The target was a DUF4942 domain-containing protein from Gammaproteobacteria.

Target sequence: MIIEQFINEKITQIRAYITAVINHSLHYTELDKFVENTMAEWTLLQVSDETPNNARERVFWHIMHELSLHSANELDYDLYLKSEISTCLEFFSGTGSYPIDCIGWRPIP

Starting binder sequence: MIDRERLLERVERKLRRFYERAGDRASLRVARWQIQQTIQASEEMIAELDDDDPEDRELREILEAIIEVLERWLEKVEARLRREEQ

Predicted complex (target, then binder):
């Protein structure tokens, strides 16, 4: 599986998970589990350090890092986190700009 | 409106986390490369700004501050890489 295909599939999935958690149609622990599983799948890909990334990948990892640093439960309480995540979703939909505070590094094992 | 101070604090927090988790030469090289990519992305955003627009001038100042933070952490990573050559 190539990196771009993996990232695009996970973007589609994480957008759905986040929306469902915000709308209270999915429990936040399911989003936490998705983040954990996605990190595990990434590790199995054994990506080379020299493989180029792009803006979509950086925004994807930015979301993943935010959700790893904060529990998905915090989407109900932390308006800054919610706004930050919403900016990322708008970027993915093509209606928003690249987030200026994006720190979208590939995970370091 | 985003609080500049809070934004920079969150950027630095993430950079510190990645710096601390880079435990060997290979991880440090990855961190260096990723910081460089992030600086380039910020510079590309600056290049698209309209200097006659007050909002874009404010955004430029924020992006320049982010780049300064990134450059400080890049120097930290590079210093560790030089020590690892021993």
């Amino acid at each position: 599986m190539i990196i771009e295909q993996f990232i695009n599939e996970k973007i589609t999935q994480i957008r759905a998970y986040i929306t469902a958690v915000i709308n209270h149609s999915l429990h936040y622990t399911e989003l936490d589990k998705f983040v954990e599983n996605t990190m595990a799948e990434w590790t199995l890909l054994q990506v080379s350090d020299e493989t180029p990334n792009n803006a979509r990948e950086r925004v994807f990892w930015h979301i993943m890092h935010e959700l790893s640093l904060h529990s998905a439960n915090e989407l109900d309480y932390d308006l800054y986190l919610k706004s930050e995540i919403s900016t990322c979703l708008e970027f993915f939909s093509g209606t928003g700009s690249y987030p200026i505070d994006c720190i979208g590094w590939r995970p370091i094992p | 409106m985003i609080d500049r101070e809070r934004l920079l604090e969150r950027v630095e927090r993430k950079l510190r986390r990645f710096y601390e988790r880079a435990g060997d030469r290979a991880s440090l090289r990855v961190a260096r490369w990723q910081i460089q990519q992030t600086i380039q992305a910020s510079e590309e955003m600056i290049a698209e700004l309209d200097d006659d627009d007050p909002e874009d001038r404010e955004l430029r100042e924020i992006l320049e501050a982010i780049i300064e933070v990134l450059e400080r952490w890049l120097e930290k990573v590079e210093a560790r890489l030089r020590r690892e050559e021993q």

Nothing was measured experimentally; all structures and effects on binding were predicted by computation.

## Design 1: Phe18Met

Phe18, in the binder's first helix, packed against target His65, Trp105 and Ile108. Replacing it with methionine yielded a binder predicted to grip the target far less firmly than the starting design, which remained the baseline. No reliable bound arrangement emerged. A flexible chain probably could not substitute for a flat ring among these bulky side chains.

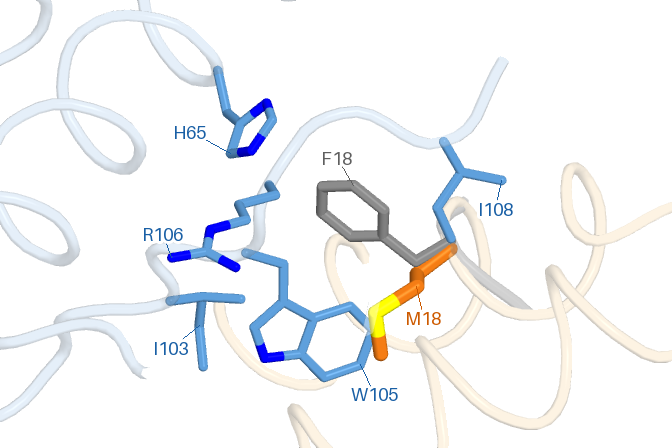
Phe18Met laid onto the earlier pose near His65, Trp105 and Ile108, with the old side chain gray, the new one orange and target residues blue. The close-ups each come from a single predicted structure, whose polar contacts are dashed; some don't hold up in repeat predictions, and the text doesn't count them.

## Design 2: Arg21Lys/Val30Ile/Leu59Arg

Binder Arg21 grazed target Ile108, Val30 had no lasting contact, and Leu59 rested on target Ile100. Judged against the baseline, the variant's predicted hold was firmer, and all three replacements were kept. Ile30 reached target Asp49 and Ile108, Lys21 and Arg59 made only marginal contact, and binder Ile66 settled against target Asp101. Isoleucine's extra carbon may have helped, although no replacement was tested alone.

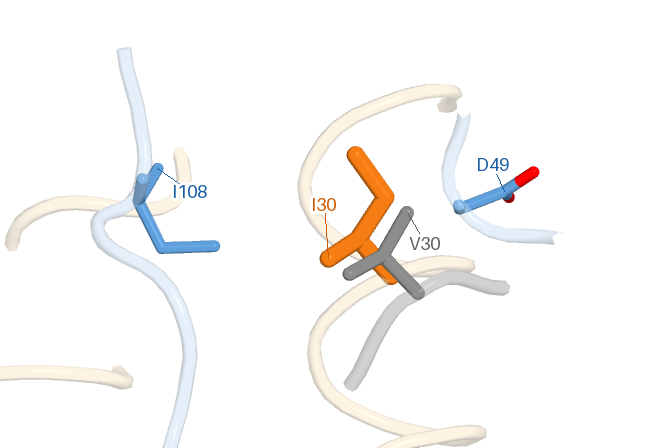
Val30Ile with target Asp49 and Ile108.

## Design 3: Asp3Ala/Val11Ala/Phe18Trp

Binder Asp3, in the N-terminal loop, lay against target Tyr80, Val11 against Ile103, and Phe18 against Trp105 and Ile108. The net prediction was much poorer binding, and the baseline stood. The variant could not be placed with confidence. Together with Phe18Met, this suggested a site closely fitted to phenylalanine, though the alanines could also have been responsible.

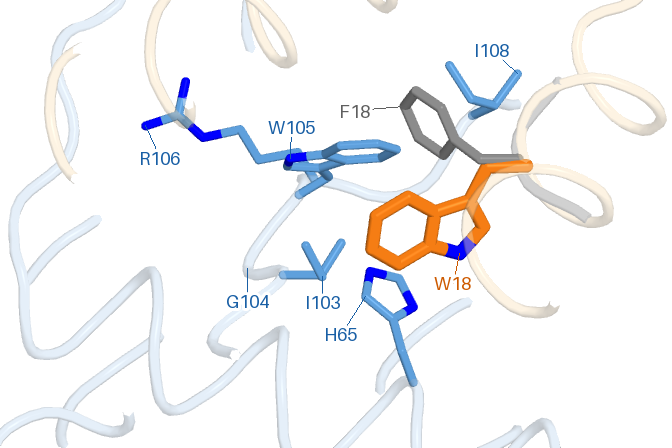
Phe18Trp laid onto the earlier pose near target His65, Trp105 and Ile108.

## Design 4: Ser27Leu/Ile66Arg

Ser27, in the binder's second helix, brushed target Ile108, while Ile66, in the third, packed on target Asp101. Predicted affinity turned out far lower, and both replacements were dropped. No dependable complex was obtained. Arginine might have paired with the aspartate, but its length and charge may have disrupted local packing; the leucine's share was unresolved.

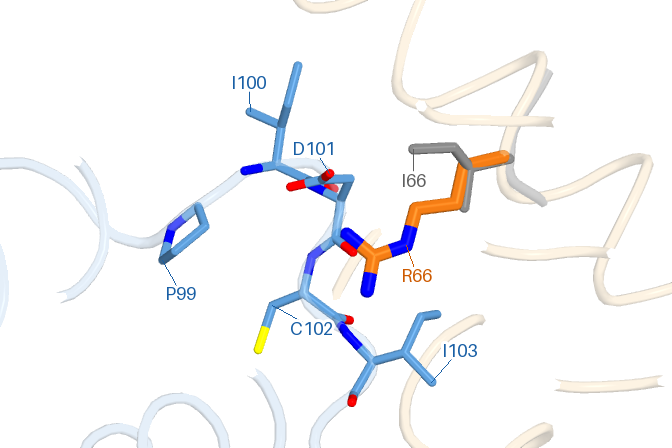
Ile66Arg laid onto the earlier pose near target Ile100, Asp101 and Ile103.

## Design 5: Trp33Lys

Trp33, in the binder's second helix, only skimmed target Asp49 and Thr51. The outcome was a predicted gain in binding, making this the new baseline. Lys33 lay loosely beside target Asp49 and Glu50, where a positive charge plausibly suited the acidic loop. The contacts alone did not explain the gain: binder Arg6 lost its salt bridge to target Asp78, and Gln34 its hydrogen bond to the target's Arg106 backbone.

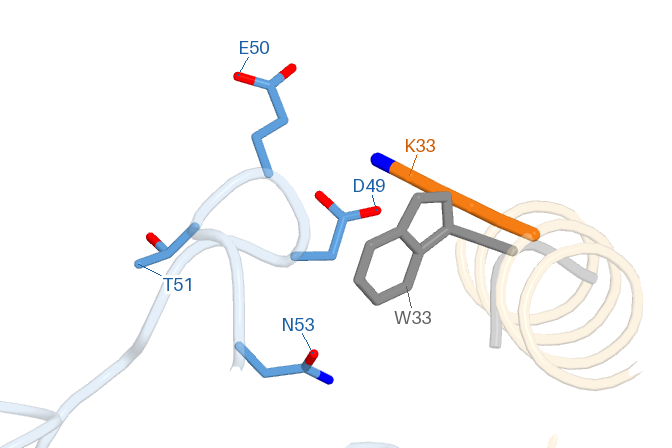
Trp33Lys with target Asp49, Glu50 and Thr51.

## Design 6: Lys14Leu/Lys33Leu

Binder Lys14 formed a hydrogen bond with target His62 and a salt bridge with Glu66, and packed on His65, Leu69 and Ile103; Lys33 bordered the acidic loop. Predicted binding after the replacements was weaker, so both lysines stayed. Leu14 preserved much of the packing but neither polar bond, and Leu33 just reached target Asp49. Removing positive charge beside acidic residues was the likely cost.

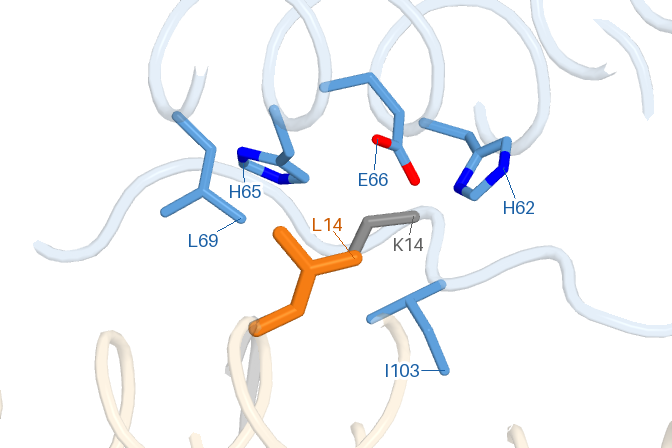
Lys14Leu with target His62, His65, Glu66, Leu69 and Ile103.

## Design 7: Leu7Ile

Leu7, in the binder's first helix, rested on target Asp101. Isoleucine yielded a binder expected to grip about as firmly as the baseline, which was retained. Ile7 made the same contact, suggesting that the side chain's branching mattered little here.

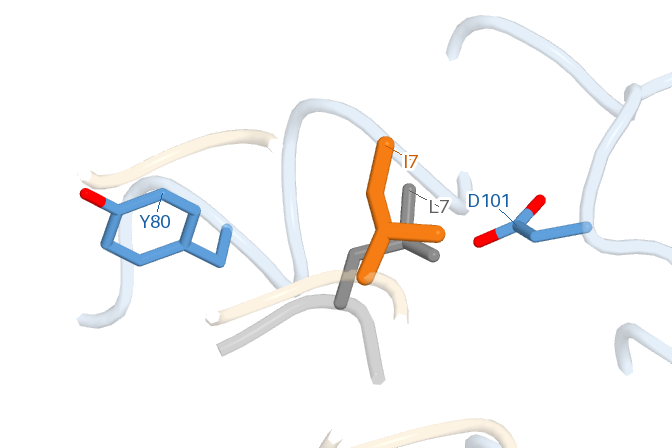
Leu7Ile with target Tyr80 and Asp101.

## Design 8: Thr38Val

Thr38, in the binder's second helix, was hydrogen-bonded to target Trp105. Against the baseline, the variant's modelled hold was looser, and threonine was kept. Val38 only grazed the target from Cys102 to Trp105, and binder Ile35 lost its packing on Trp105, although new contacts arose elsewhere. Because valine resembles threonine in shape, the missing hydroxyl was the probable cause.

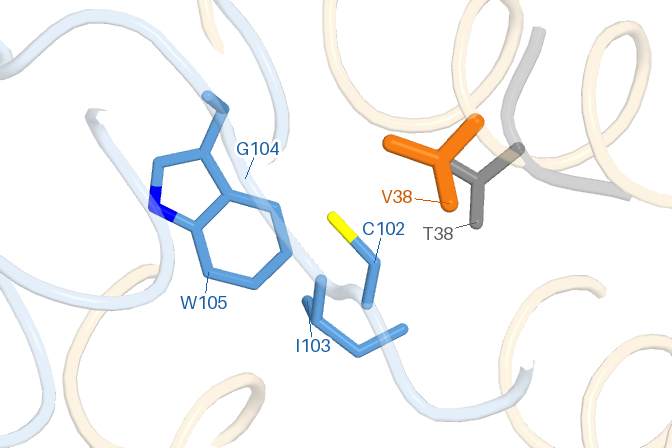
Thr38Val with target Cys102, Ile103, Gly104 and Trp105.

## Design 9: Arg17Gln/Ile35Arg/Thr38Tyr

Binder Arg17 was hydrogen-bonded to target Ser68, while Ile35 and Thr38 both engaged target Trp105. Overall, much poorer binding was predicted, and the baseline was unchanged. No credible binding mode was found. Two larger side chains may have crowded Trp105, tyrosine's hydroxyl lying too far out to replace threonine's, but the individual effects could not be separated.

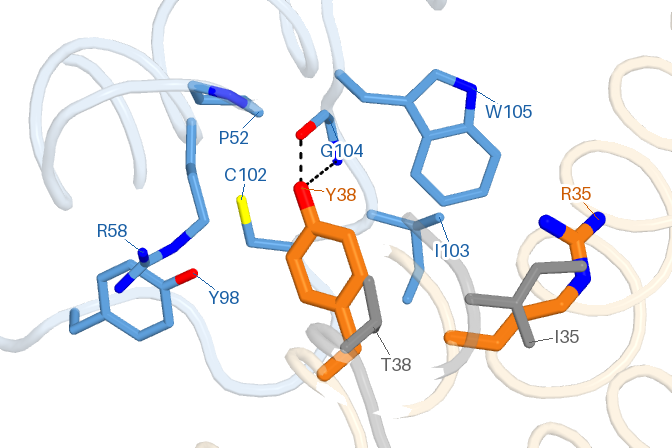
Thr38Tyr and Ile35Arg laid onto the earlier pose near target Ile103, Gly104 and Trp105.

## Design 10: Met45Pro

Met45, late in the binder's second helix, packed on target Tyr98 and Ile100. Computed affinity proved lower with proline, which was not adopted. Pro45 made no sustained contact, and binder Thr38 lost its bond to target Trp105. Proline probably both removed hydrophobic reach and distorted the helix.

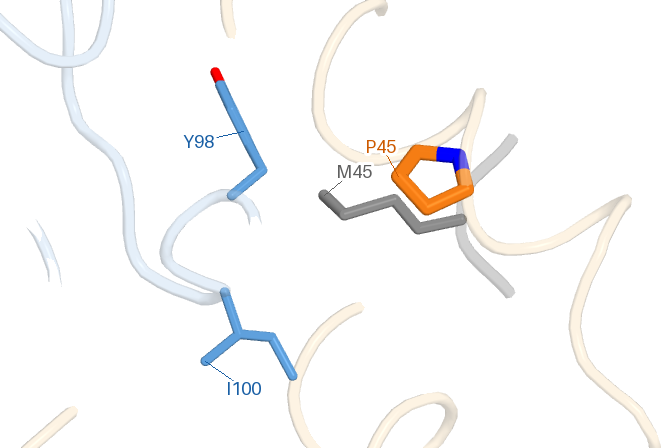
Met45Pro with target Tyr98 and Ile100.

## Design 11: Gln34Asn

Gln34, in the binder's second helix, lay against target Trp105. The result was a predicted gain in binding, and Asn34 entered the baseline. It packed on the same tryptophan. The shorter amide may have fitted more neatly, but the contacts offered no clear explanation.

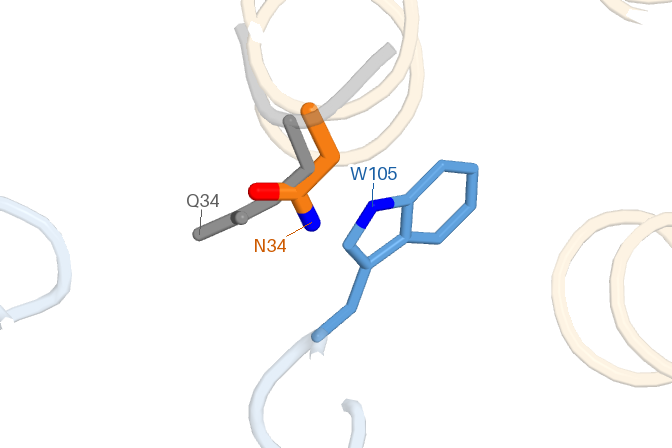
Gln34Asn with target Trp105.

## Design 12: Val11Met/Leu70Tyr

Binder Val11 packed on target Ile103, and Leu70, in the third helix, brushed target Trp105. Modelled binding afterwards was much weaker, and neither replacement was kept. Met11 touched target Asp101 and Ile103, while Tyr70 and binder Leu15 also met Ile103. The added contacts did not account for the loss, which may have reflected overcrowding around Ile103.

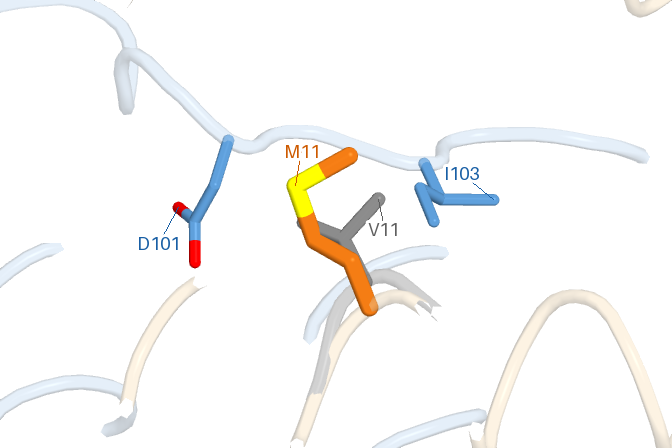
Val11Met with target Asp101 and Ile103.

## Design 13: Arg10Trp/Ser27Thr/Leu63Trp

Binder Arg10 formed salt bridges with target Glu66 and Asp78 and a hydrogen bond with His70, and packed on Tyr80 and Leu81. Ser27 grazed target Ile108, and Leu63 rested on Ile100. The replacements yielded a binder predicted to grip far less firmly than the baseline, which stood. Trp10 packed broadly but made none of arginine's polar bonds. Thr27 met target Ile108, and Trp63 lay on Ile100, which binder Met45 no longer touched. Lost charge pairing and excess bulk were both plausible causes.

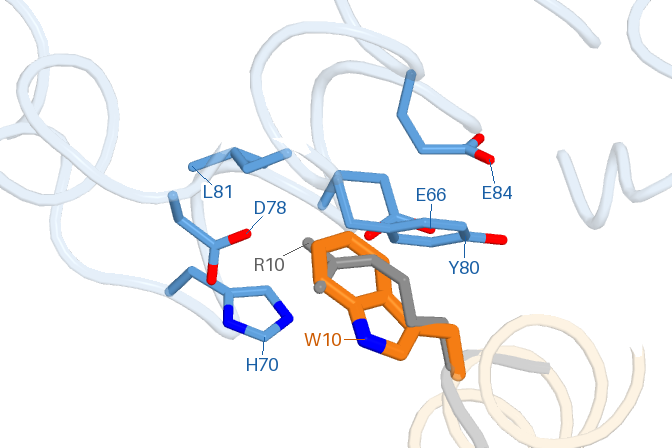
Arg10Trp with target Glu66, His70, Asp78, Tyr80 and Leu81.

## Design 14: Arg17Trp/Ser42Lys

Binder Arg17 was hydrogen-bonded to target Ser68 and packed on Leu69, whereas Ser42, in the second helix, had no persistent contact. Relative to the baseline, the variant's predicted hold was firmer, and both replacements were carried forward. Trp17 covered target His65, Ser68 and Leu69, and Lys42 formed hydrogen bonds with the target backbone at Ile100 and Cys102. Either the broad ring or the longer hydrogen-bond donor could have contributed.

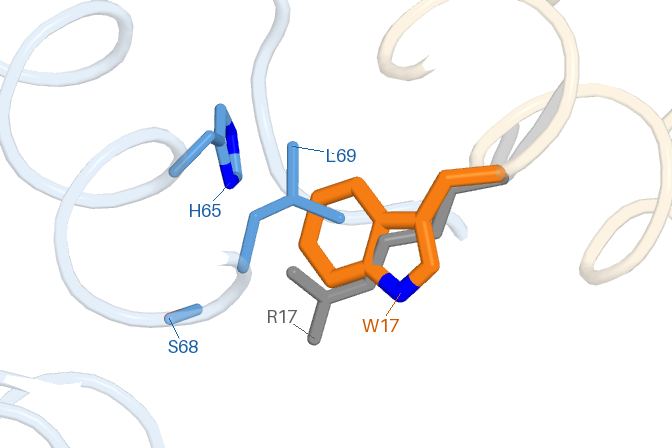
Arg17Trp with target His65, Ser68 and Leu69.

## Design 15: Trp17Glu

Binder Trp17 lay across the target helix at His65, Ser68 and Leu69. On balance, glutamate gave poorer predicted binding, and tryptophan remained. Glu17 touched only Leu69, and binder Lys14 lost its bond to the target's His62 backbone. This isolated replacement suggested that the surface suited a broad ring better than a smaller acidic group.

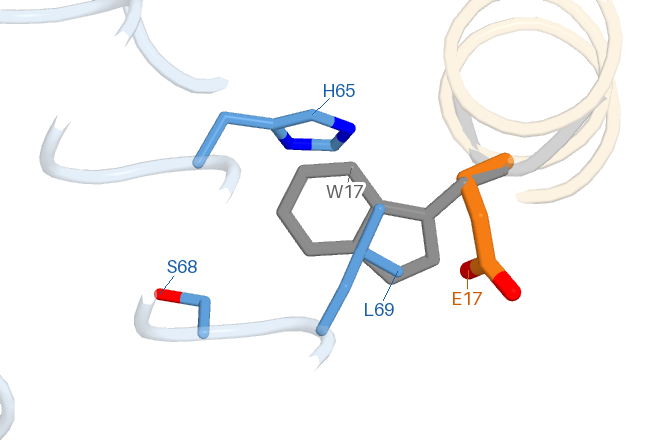
Trp17Glu with target His65, Ser68 and Leu69.

## Design 16: Asp3Gly/Lys42Tyr/Arg59His

Binder Asp3 rested on target Tyr80, Lys42 bonded to the target's Ile100 and Cys102 backbone, and Arg59 made no stable contact. Predicted affinity came out lower, leaving the baseline in place. Gly3 lost contact, Tyr42 retained the backbone bonds, and His59 packed on target Ile100 as binder Met45 lost touch with it. Reduced packing or the loss of positive charge near target Asp101 may have been responsible.

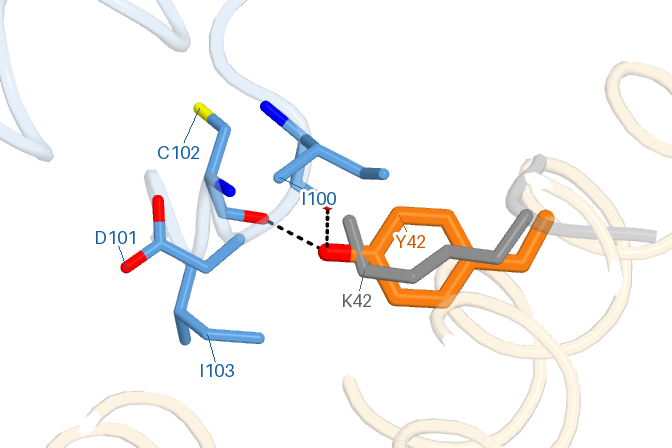
Lys42Tyr with target Ile100, Asp101, Cys102 and Ile103.

## The resulting binder

Design 14 was the best overall, with a confidently modelled interface and far stronger predicted binding than the start. It carried Arg17Trp/Arg21Lys/Val30Ile/Trp33Lys/Gln34Asn/Ser42Lys/Leu59Arg.

Final binder sequence: MIDRERLLERVERKLRWFYEKAGDRASLRIARKNIQQTIQAKEEMIAELDDDDPEDRERREILEAIIEVLERWLEKVEARLRREEQ

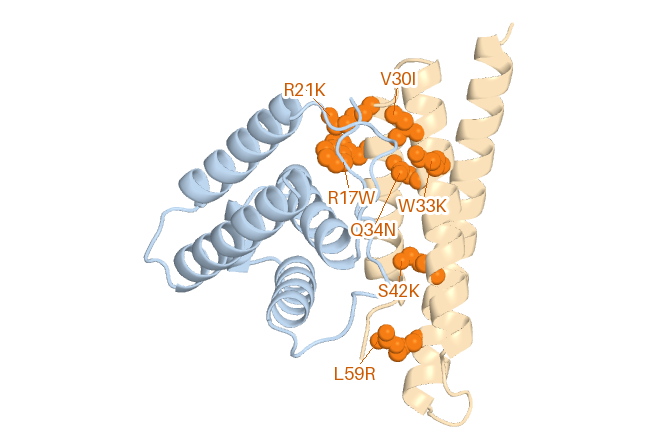
The final complex, with the target pale blue, the binder pale orange and side chains differing from the start as orange spheres.

The predictions favored a binder that closely surrounded target Trp105, with phenylalanine at binder position 18, aliphatic side chains at 15 and 35, a short amide at 34 and threonine's hydroxyl at 38. Along the target helix they favored Arg10 and Lys14 facing Glu66, with Trp17 covering His65 to Leu69. Binder Met45 and Leu63 supplied hydrophobic packing on target Ile100, Lys42 reached the neighboring backbone, and Ile30 and Lys33 lay against the loop bearing target Asp49.

The predictions argued against proline at binder position 45, glutamate at 17 and any tested substitute for Phe18 or Thr38. They also disfavored hydrophobic replacements for the charged residues at 10 and 14 and added bulk around target Ile103 and Trp105, although that evidence came from combined replacements.